# Interface mutants of a nanobody against a PNPOx-like domain

The target was a bacterial pyridoxamine 5'-phosphate oxidase N-terminal domain-containing protein. Residues are numbered sequentially along each chain.

Target sequence: MNIEGIATEVLEKTEWVAIATSGSEGPHVVGTWGDYIRAIGISGDRVVIPVGHMHKTEANLTRDNRVELLCGSRLVKGAHGPGKGCSITGTARMLTEGEEYEAVRSRFPWARAALVVRVDKVETQL

Starting nanobody, the first reference: QVQLVESGGGLVQAGGSLRLSCAASGSDLRFGRKGWYRQAPGKQRELVATIYAFGTKNYADSVKGRFTISRDNAKNTVYLQMNSLKPEDTAVYYCRHRYYEGPKMLDYWGQGTQVTVSS

The predicted pose of the binder on its target:
Amino acid sequence: MNIEGIATEVLEKTEWVAIATSGSEGPHVVGTWGDYIRAIGISGDRVVIPVGHMHKTEANLTRDNRVELLCGSRLVKGAHGPGKGCSITGTARMLTEGEEYEAVRSRFPWARAALVVRVDKVETQL
Amino acid sequence: QVQLVESGGGLVQAGGSLRLSCAASGSDLRFGRKGWYRQAPGKQRELVATIYAFGTKNYADSVKGRFTISRDNAKNTVYLQMNSLKPEDTAVYYCRHRYYEGPKMLDYWGQGTQVTVSS
């Protein structure tokens, strides 16, 4: 599944991206900066995110690799005025080697891993 | 200073092959979107192929199955392998790199290389 159209526009403008994972104690959510995603490049079939901490996210993904991303921007026109959201459902892995990891490290020397989300579904909101 | 330099164009008979190269300096082709575009005389410039940061590819319907976009990150170079060429593929071919530096999207084009396919 490729990220395209208005979803790309939302990712180009969003300040934050929420990252939701499923844990034994219920959902867990962390955030990342839209600038981080854009610096790596908005990819067709994946989202690549530099990982600093995210230890609970990592633990959750070991048990259940499903993830949902949520972002939005008032700079993108929605159905009834300024504001558009985007939900991305996929599966994720934290990588410490490979091309995605090397790209993350070259831009973000503080990153310990690359969170790679393979896109299964993209939905707009608003 | 960013510079994209295309090479590999030329004259070829229908059914033949060419490989275009786009070497970049001043920008890092590992990041962002890289693409090949073409413009025939009297026509609008059109997308031929895109390669994203981690190898996802997209092609115009008119070239799917005949053209292959690829990259060599070590050489900071993007390629377009063009097989089974048709007279309709005659155009100037341009390389394009779009990527972010902070909040700013940068958008660079090469000068183009001519491809001519004779019947």
């Amino acid at each position: 599944m490729n990220i395209e159209g208005i979803a790309t526009e939302v990712l180009e403008k969003t300040e934050w991206v929420a990252i939701a994972t499923s844990g034994s104690e219920g959902p867990h959510v962390v955030g990342t900066w839209g600038d981080y995603i854009r610096a790596i490049g908005i990819s067709g079939d994946r989202v690549v995110i530099p990982v600093g901490h995210m230890h609970k996210t990592e633990a959750n993904l070991t048990r259940d690799n499903r993830v949902e991303l949520l972002c939005g921007s008032r700079l993108v026109k929605g159905a009834h005025g300024p504001g558009k959201g985007c939900s991305i459902t996929g599966t994720a892995r934290m990588l410490t080697e490979g091309e995605e990891y090397e790209a993350v490290r070259s831009r973000f020397p503080w990153a310990r891993a690359a969170l790679v989300v393979r896109v299964d579904k993209v939905e707009t909101q608003l | 200073q960013v510079q994209l330099v295309e090479s590999g164009g030329g004259l070829v008979q229908a059914g033949g092959s060419l490989r275009l190269s786009c070497a970049a300096s001043g920008s890092d082709l590992r990041f962002g979107r890289k693409g090949w575009y073409r413009q025939a005389p009297g026509k609008q410039r059109e997308l031929v192929a895109t390669i994203y940061a981690f190898g996802t590819k997209n092609y115009a319907d008119s070239v799917k199955g005949r053209f292959t976009i690829s990259r060599d990150n070590a050489k900071n170079t993007v390629y377009l392998q063009m097989n089974s060429l048709k007279p309709e593929d005659t155009a100037v071919y341009y390389c394009r790199h779009r990527y972010y530096e902070g909040p700013k999207m940068l958008d660079y084009w090469g000068q183009g290389t001519q491809v001519t396919v004779s019947s």

All structures and binding outcomes below were computed, not measured, and each should be read as a prediction.

## Phe54Gly + Thr56Leu

Both replacements were in CDR2. In the reference, Phe54 lay against the target's Ile40, Arg46, Val48, Glu99, Glu100 and Ala103, a surface shared by two helices and a strand. Thr56 hydrogen-bonded to the target's loop residue Asp45 and packed against it.

The double mutant probably bound the target worse than the reference, which was retained. The model offered no reliable placement for either new side chain. Glycine has no side chain to replace the phenyl ring, a likely contributor to the loss, although the effect of Thr56Leu was not separated.

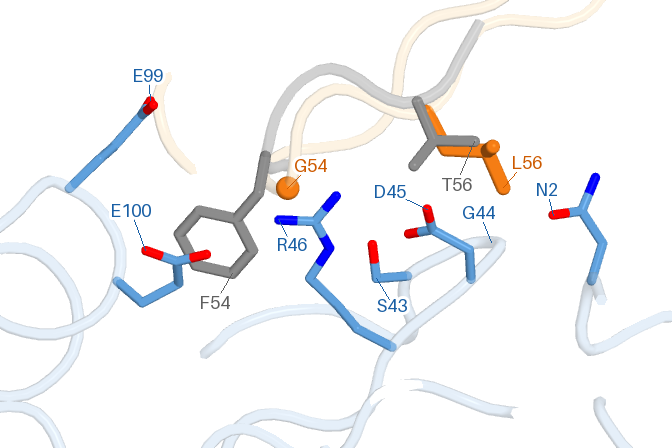
Close-up of Phe54Gly and Thr56Leu laid onto the earlier pose, with the old side chains gray, the new ones orange and target residues Asn2, Ser43, Gly44, Asp45, Arg46, Glu99 and Glu100 blue. These views use one predicted model apiece and draw its polar contacts as dashes; a bond that most other predictions lack is treated as absent in the text.

## Phe54Asp + Pro103Leu

Phe54 was replaced again, this time with a charged residue, alongside a CDR3 position. Phe54 still covered the target's Ile40, Arg46, Val48, Glu99, Glu100 and Ala103, whereas Pro103 made only marginal contact with the target's Asp35.

The binder with Phe54Asp + Pro103Leu was predicted to underperform the reference, which stayed in place. Neither new residue could be positioned with confidence. Aspartate is smaller than phenylalanine and negatively charged, and was probably poorly suited to a site bordered by the target's Glu99 and Glu100.

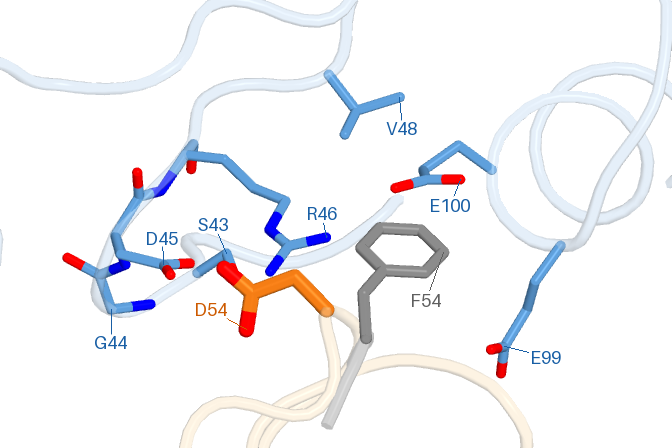
Close-up of Phe54Asp laid onto the earlier pose, with target residues Ser43, Gly44, Asp45, Arg46, Val48, Glu99 and Glu100.

## Ala53Pro + Met105Trp

Ala53, in CDR2, only grazed the target's Ile40 and Glu99. Met105, in CDR3, had no lasting contact with the target.

With both replacements applied, binding to the target was presumably much enhanced, and this mutant became the reference. In the model, Pro53 packed on the target's Gly41 and its backbone hydrogen-bonded to Ser43. The Trp105 side chain hydrogen-bonded to the backbone of the target's Glu12 and packed on Glu12, Arg38 and Ile42. Elsewhere, binder Arg98 gained a salt bridge with Glu12, and Tyr100 gained a hydrogen bond and packing with Asp35; binder Asn73 lost its hydrogen bond to Glu99. The large aromatic surface of tryptophan probably helped, but the two replacements were not tested apart.

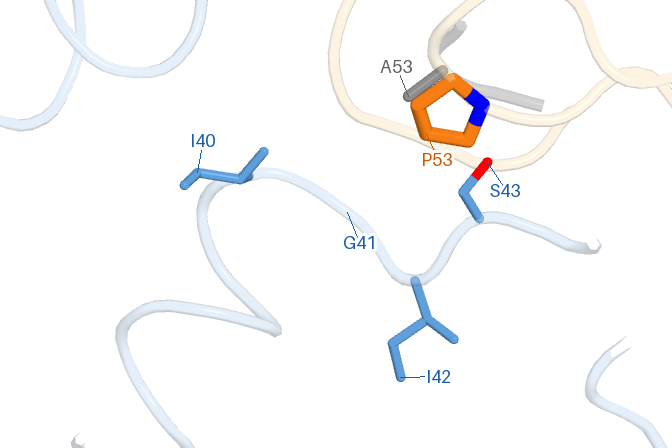
Close-up of Ala53Pro with target residues Ile40, Gly41, Ile42 and Ser43.

## Lys34Asn + Pro103Gly

Neither Lys34, in CDR1, nor Pro103, in CDR3, held a steady contact with the target in the new reference.

For Lys34Asn + Pro103Gly, the model expected binding to rise, and the mutant was carried forward. Asn34 and Gly103 also made no steady target contact. Some existing contacts even disappeared: binder Tyr52 packing on the target's Gly44, Thr56 packing on Asp45, and the salt bridge between binder Arg71 and the target's Glu99. The contacts therefore do not explain the gain.

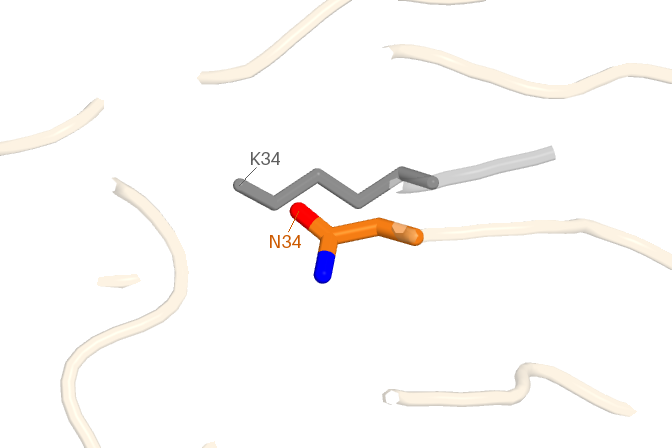
Close-up of Lys34Asn, with no target residue near enough to be drawn.

## Arg30Thr + Tyr100Glu

Arg30, in CDR1, hydrogen-bonded to the target's helical Ser106. Tyr100, in CDR3, hydrogen-bonded to the target's Asp35 and packed on Asp35 and Arg38.

Predicted binding after Arg30Thr + Tyr100Glu was far weaker, so the reference did not change. The model gave no dependable position for Thr30 or Glu100. Glutamate lacks the aromatic ring that had covered Asp35 and Arg38, which may account for part of the loss; the share due to Arg30Thr is unknown.

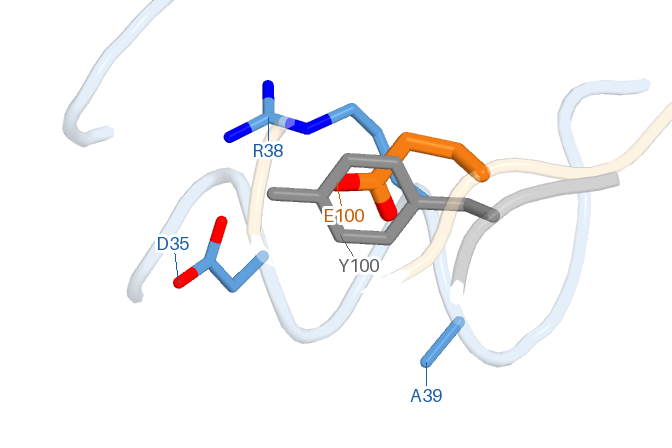
Close-up of Tyr100Glu laid onto the earlier pose, with target residues Asp35, Arg38 and Ala39.

## Tyr52Gln + Tyr99Phe

Tyr52, in CDR2, made slight contact with the target's loop residues Ile42 and Ser43. Tyr99, in CDR3, had no steady target contact.

Against the target, Tyr52Gln + Tyr99Phe made for a better binder by prediction, and it replaced the reference. Gln52 packed on the target's Ser43, and its side chain hydrogen-bonded to the backbone of Gly44. Phe99 remained without steady contact. The polar amide of glutamine plausibly suited this loop better than the tyrosine ring, though Tyr99Phe could also have contributed.

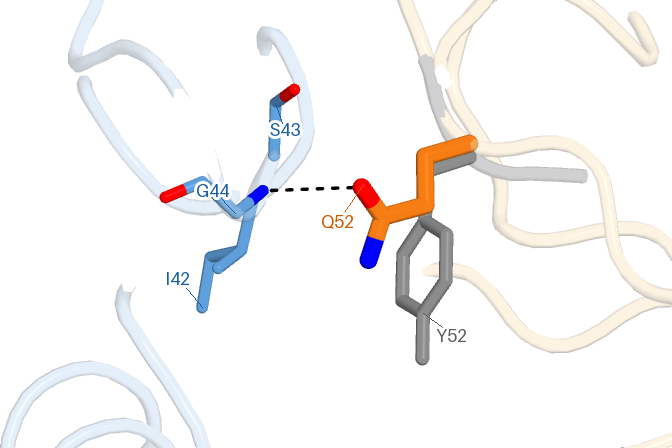
Close-up of Tyr52Gln with target residues Ile42, Ser43 and Gly44.

## Phe31Tyr + Tyr100Thr

Phe31, in CDR1, packed on the target's helical residues Ile40, Ala103 and Arg107. Tyr100 kept its hydrogen bond to Asp35 and its packing on Asp35 and Arg38.

The double mutant probably bound the target far worse, and the reference was kept. No trustworthy placement emerged for Tyr31 or Thr100. Threonine retains a hydroxyl but has no aromatic ring, so the lost ring is a reasonable suspect at position 100. The separate effect of Phe31Tyr remained open.

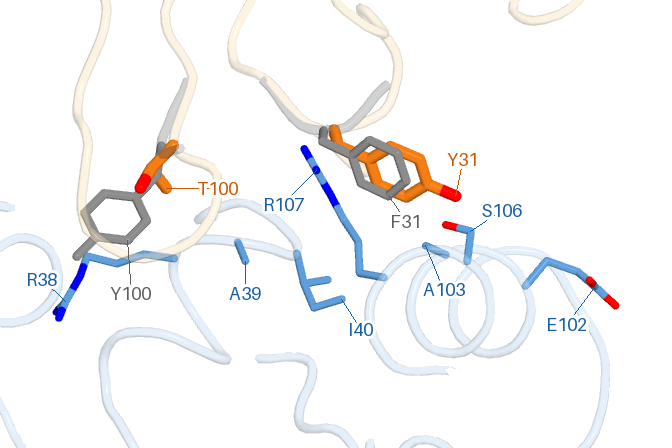
Close-up of Phe31Tyr and Tyr100Thr laid onto the earlier pose, with target residues Arg38, Ala39, Ile40, Glu102, Ala103, Ser106 and Arg107.

## Phe31Met + Pro53Ile

Phe31 packed on the target's Ile40, Ala103 and Arg107. Pro53 packed on the target's Gly41 and Ile42, and its backbone hydrogen-bonded to Ser43.

The binder with Phe31Met + Pro53Ile was predicted to underperform the reference by a wide margin and was not carried forward. The new side chains could not be placed confidently. Both replacements are hydrophobic, so hydrophobicity alone was apparently not enough; methionine lacks the flat ring of phenylalanine, but the pair does not show which change mattered more.

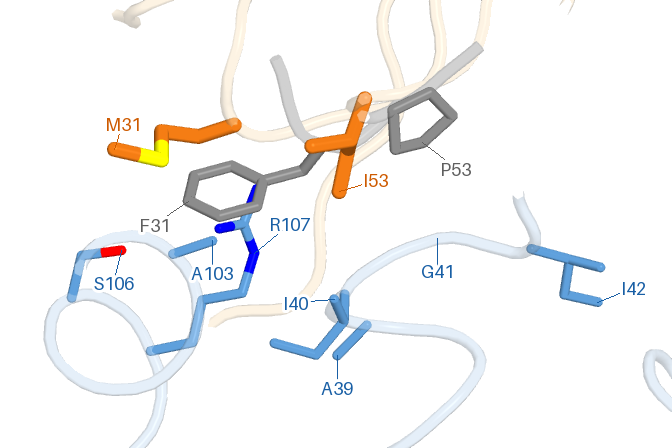
Close-up of Phe31Met and Pro53Ile with target residues Ala39, Ile40, Gly41, Ile42, Ala103, Ser106 and Arg107.

## Phe31Tyr + Phe54Tyr

Here a hydroxyl was added to each of two phenylalanines. Phe31 packed on the target's Ile40, Ala103 and Arg107, and Phe54 on Ile40, Arg46, Val48, Glu99, Glu100 and Ala103.

With both replacements applied, binding to the target was presumably much reduced, and the reference stood. Neither tyrosine had a confident modeled position. Both aromatic rings were preserved, so the added polar hydroxyls are the likely source of the problem, at one site or both.

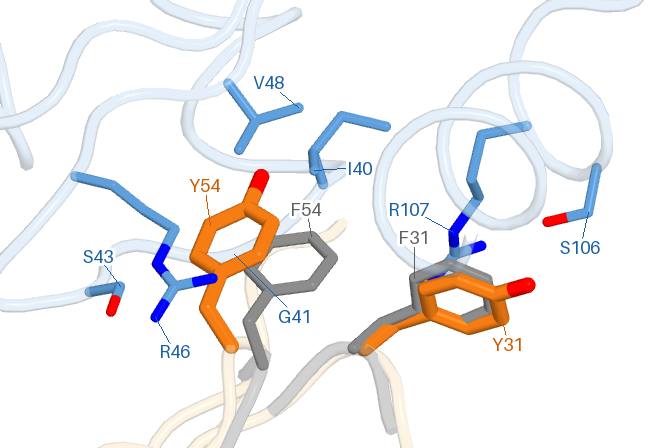
Close-up of Phe31Tyr and Phe54Tyr laid onto the earlier pose, with target residues Ile40, Gly41, Ser43, Arg46, Val48, Ser106 and Arg107.

## Phe31Glu + Tyr100Leu

Phe31 contributed packing on the target's Ile40, Ala103 and Arg107; Tyr100 contributed its hydrogen bond to Asp35 and packing on Asp35 and Arg38.

For Phe31Glu + Tyr100Leu, the model expected binding to fall sharply, leaving the reference in place. Positions for Glu31 and Leu100 were too uncertain to interpret. Glutamate could in principle attract Arg107, but a charged chain is a poor match for Ile40 and Ala103. Leucine's loss of the ring and hydroxyl may have added to the harm.

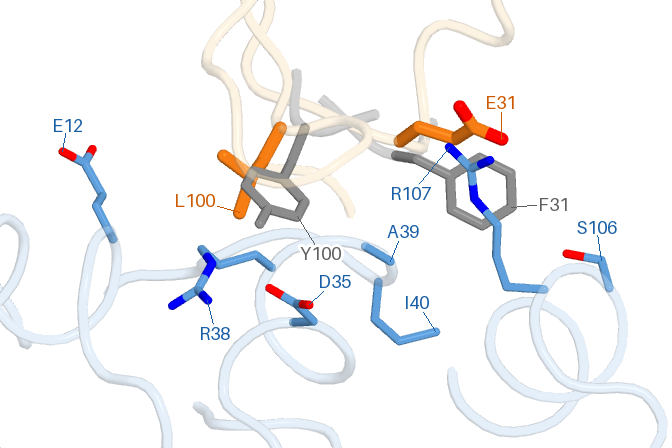
Close-up of Phe31Glu and Tyr100Leu laid onto the earlier pose, with target residues Glu12, Asp35, Arg38, Ala39, Ile40, Ser106 and Arg107.

## Tyr100Met + Trp105Glu

Both replacements were in CDR3. Tyr100 hydrogen-bonded to the target's Asp35 and packed on Asp35 and Arg38. The Trp105 side chain hydrogen-bonded to the backbone of Glu12 and packed on Glu12, Arg38 and Ile42.

Predicted binding after Tyr100Met + Trp105Glu was far weaker, and the reference remained. The modeled binder moved to a different pose, where Met100 packed on the target's Trp16, Thr32 and Trp33, and Glu105 packed on Trp33. Losing two aromatic side chains probably undermined the original arrangement.

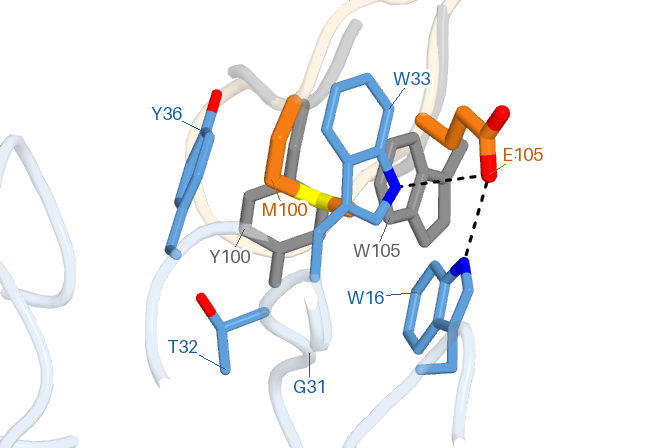
Close-up of Tyr100Met and Trp105Glu, with the old binder laid onto the new pose and target residues Trp16, Gly31, Thr32, Trp33 and Tyr36.

## Phe54Asp + Trp105Pro

Phe54 packed on the target's Ile40, Arg46, Val48, Glu99, Glu100 and Ala103. Trp105 packed on Glu12, Arg38 and Ile42, with its side chain hydrogen-bonded to the backbone of Glu12.

Against the target, Phe54Asp + Trp105Pro made for a far worse binder by prediction, so the reference was unchanged. Neither replacement could be located reliably. Two broad aromatic surfaces were exchanged for smaller side chains, which probably left both areas poorly covered.

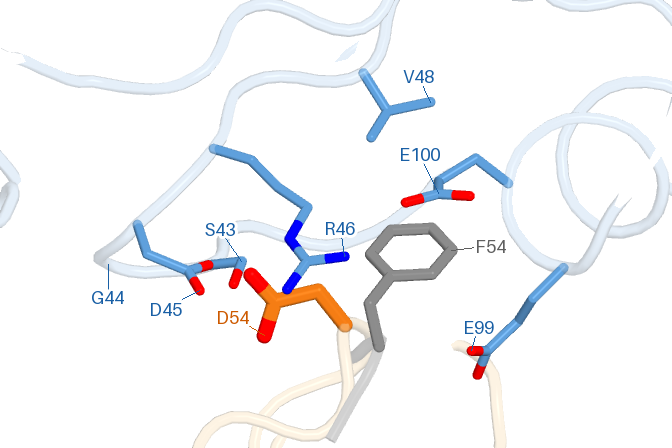
Close-up of Phe54Asp laid onto the earlier pose, with target residues Ser43, Gly44, Asp45, Arg46, Val48, Glu99 and Glu100.

## Phe31Ser + Trp105Phe

Phe31 packed on the target's Ile40, Ala103 and Arg107. Trp105 packed on Glu12, Arg38 and Ile42 and hydrogen-bonded through its side chain to the backbone of Glu12.

The double mutant probably bound the target far worse, and the reference was retained. The backbone of Ser31 hydrogen-bonded to Arg107, while Phe105 packed on Asp35, Arg38 and Ala39. The hydrogen bonds from binder Arg30 to Ser106 and from Gln52 to the backbone of Gly44 were lost. Serine is too small to replace the Phe31 ring, and phenylalanine cannot make tryptophan's side-chain hydrogen bond; either could have contributed.

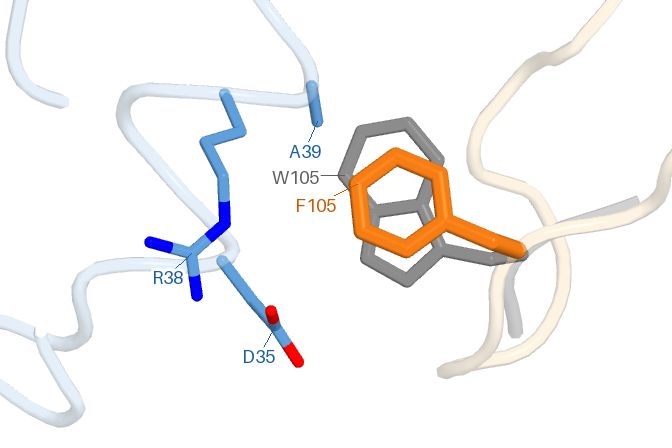
Close-up of Trp105Phe, with the old binder laid onto the new pose and target residues Asp35, Arg38 and Ala39.

## Gln52Thr + Trp105Lys

Gln52 packed on the target's Ser43 and its side chain hydrogen-bonded to the backbone of Gly44. Trp105 had the same contacts with Glu12, Arg38 and Ile42 as before.

The binder with Gln52Thr + Trp105Lys was predicted to underperform the reference by a large margin and was set aside. The model supplied no dependable contacts for Thr52 or Lys105. Lysine lacks an aromatic surface and brings a positive charge near Arg38, a plausible liability; the cost of Gln52Thr was not isolated.

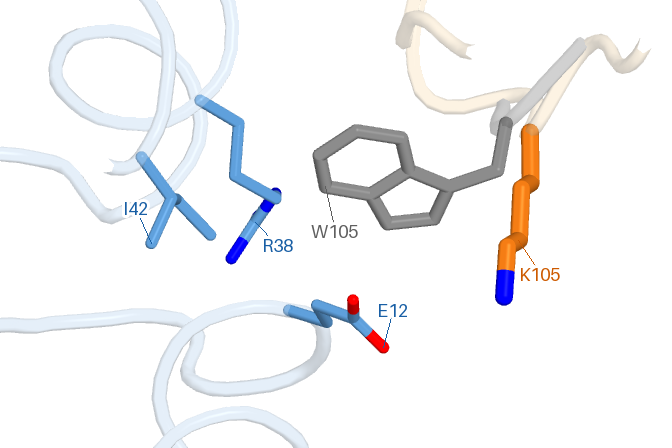
Close-up of Trp105Lys laid onto the earlier pose, with target residues Glu12, Arg38 and Ile42.

## Thr56Arg + Arg98Ile

Thr56, in CDR2, hydrogen-bonded to the target's Asp45. Arg98, in CDR3, formed a salt bridge with Glu12.

With both replacements applied, binding to the target was presumably reduced, and the reference was kept. The pose differed: the Arg56 side chain hydrogen-bonded to the backbone of Glu12 and packed on Arg38, placing like charges close together. Ile98 made only slight contact with Trp33. Isoleucine cannot form the salt bridge with Glu12, which probably contributed to the decline.

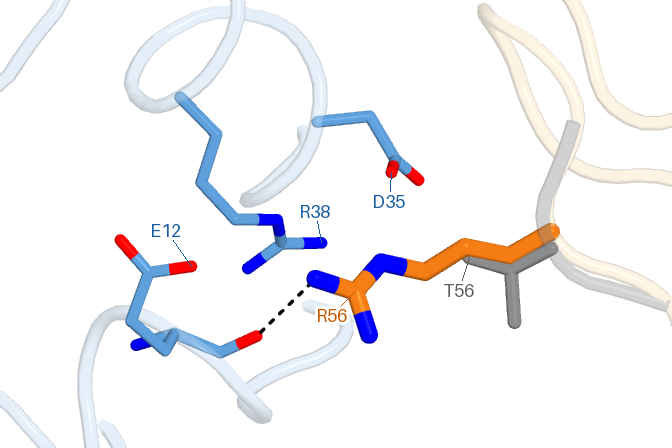
Close-up of Thr56Arg, with the old binder laid onto the new pose and target residues Glu12, Asp35 and Arg38.

## Arg30Asn + Tyr100Lys

Arg30 hydrogen-bonded to the target's Ser106. Tyr100 hydrogen-bonded to Asp35 and packed on Asp35 and Arg38.

For Arg30Asn + Tyr100Lys, the model expected binding to fall greatly, and the reference held. Neither new side chain was placed with confidence. Lysine could in principle pair with Asp35, but it lacks tyrosine's ring and would bring positive charge near Arg38, a likely disadvantage.

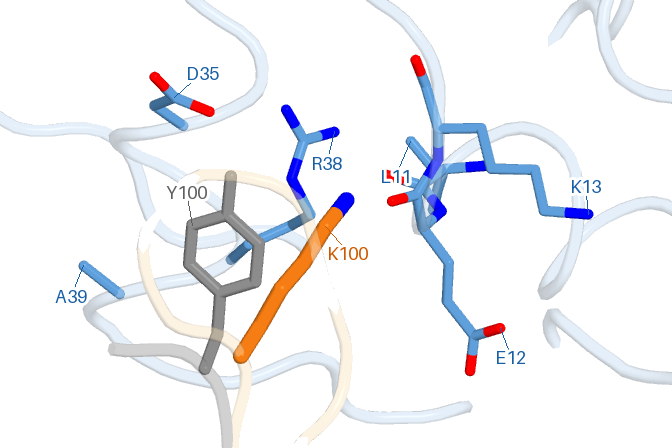
Close-up of Tyr100Lys laid onto the earlier pose, with target residues Leu11, Glu12, Lys13, Asp35, Arg38 and Ala39.

## Final design

The best design overall was the Tyr52Gln + Tyr99Phe mutant, which also carried Ala53Pro, Met105Trp, Lys34Asn and Pro103Gly. It was predicted to bind far better than the starting nanobody, with moderate confidence in its modeled interface.

Final nanobody: QVQLVESGGGLVQAGGSLRLSCAASGSDLRFGRNGWYRQAPGKQRELVATIQPFGTKNYADSVKGRFTISRDNAKNTVYLQMNSLKPEDTAVYYCRHRFYEGGKWLDYWGQGTQVTVSS

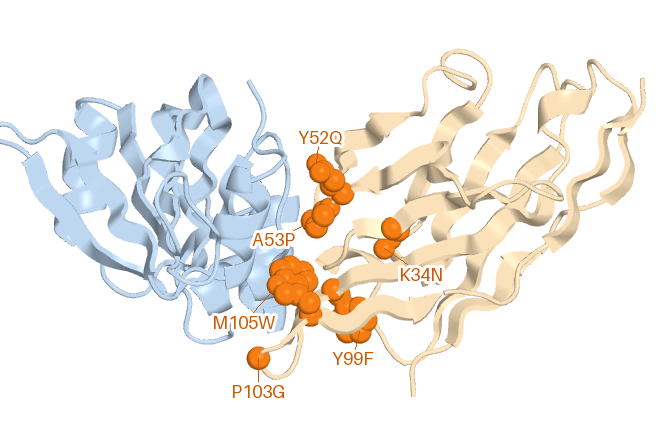
The whole final complex, with the target pale blue, the binder pale orange and the side chains that differ from the start shown as orange spheres.

## What this target wants from a binder

The predictions favor aromatic side chains at four binder positions. Phe31 and Phe54 cover the nonpolar patch around the target's Ile40 and Ala103, and tyrosine, though aromatic, was not a successful substitute when tried at both together. Tyr100 suits Asp35 and Arg38, where it offers both a ring and a hydrogen bond. Trp105 suits Glu12, Arg38 and Ile42; even phenylalanine appeared in a losing pair there.

Along the target's loop from Gly41 to Asp45, the predictions favor compact or polar contacts: Pro53, Gln52 and Thr56. Arg98 is best kept as a positively charged partner for Glu12, and Arg30 as a hydrogen-bonding partner for Ser106.

The changes to avoid are small, charged or non-aromatic replacements at the four aromatic positions, and added positive charge near Arg38. Because every mutant combined two replacements, these lessons rest on recurring patterns, not isolated effects. The evidence is thinnest for positions 30, 52, 53, 56 and 98, and the benefit of Lys34Asn + Pro103Gly remains unexplained by contacts.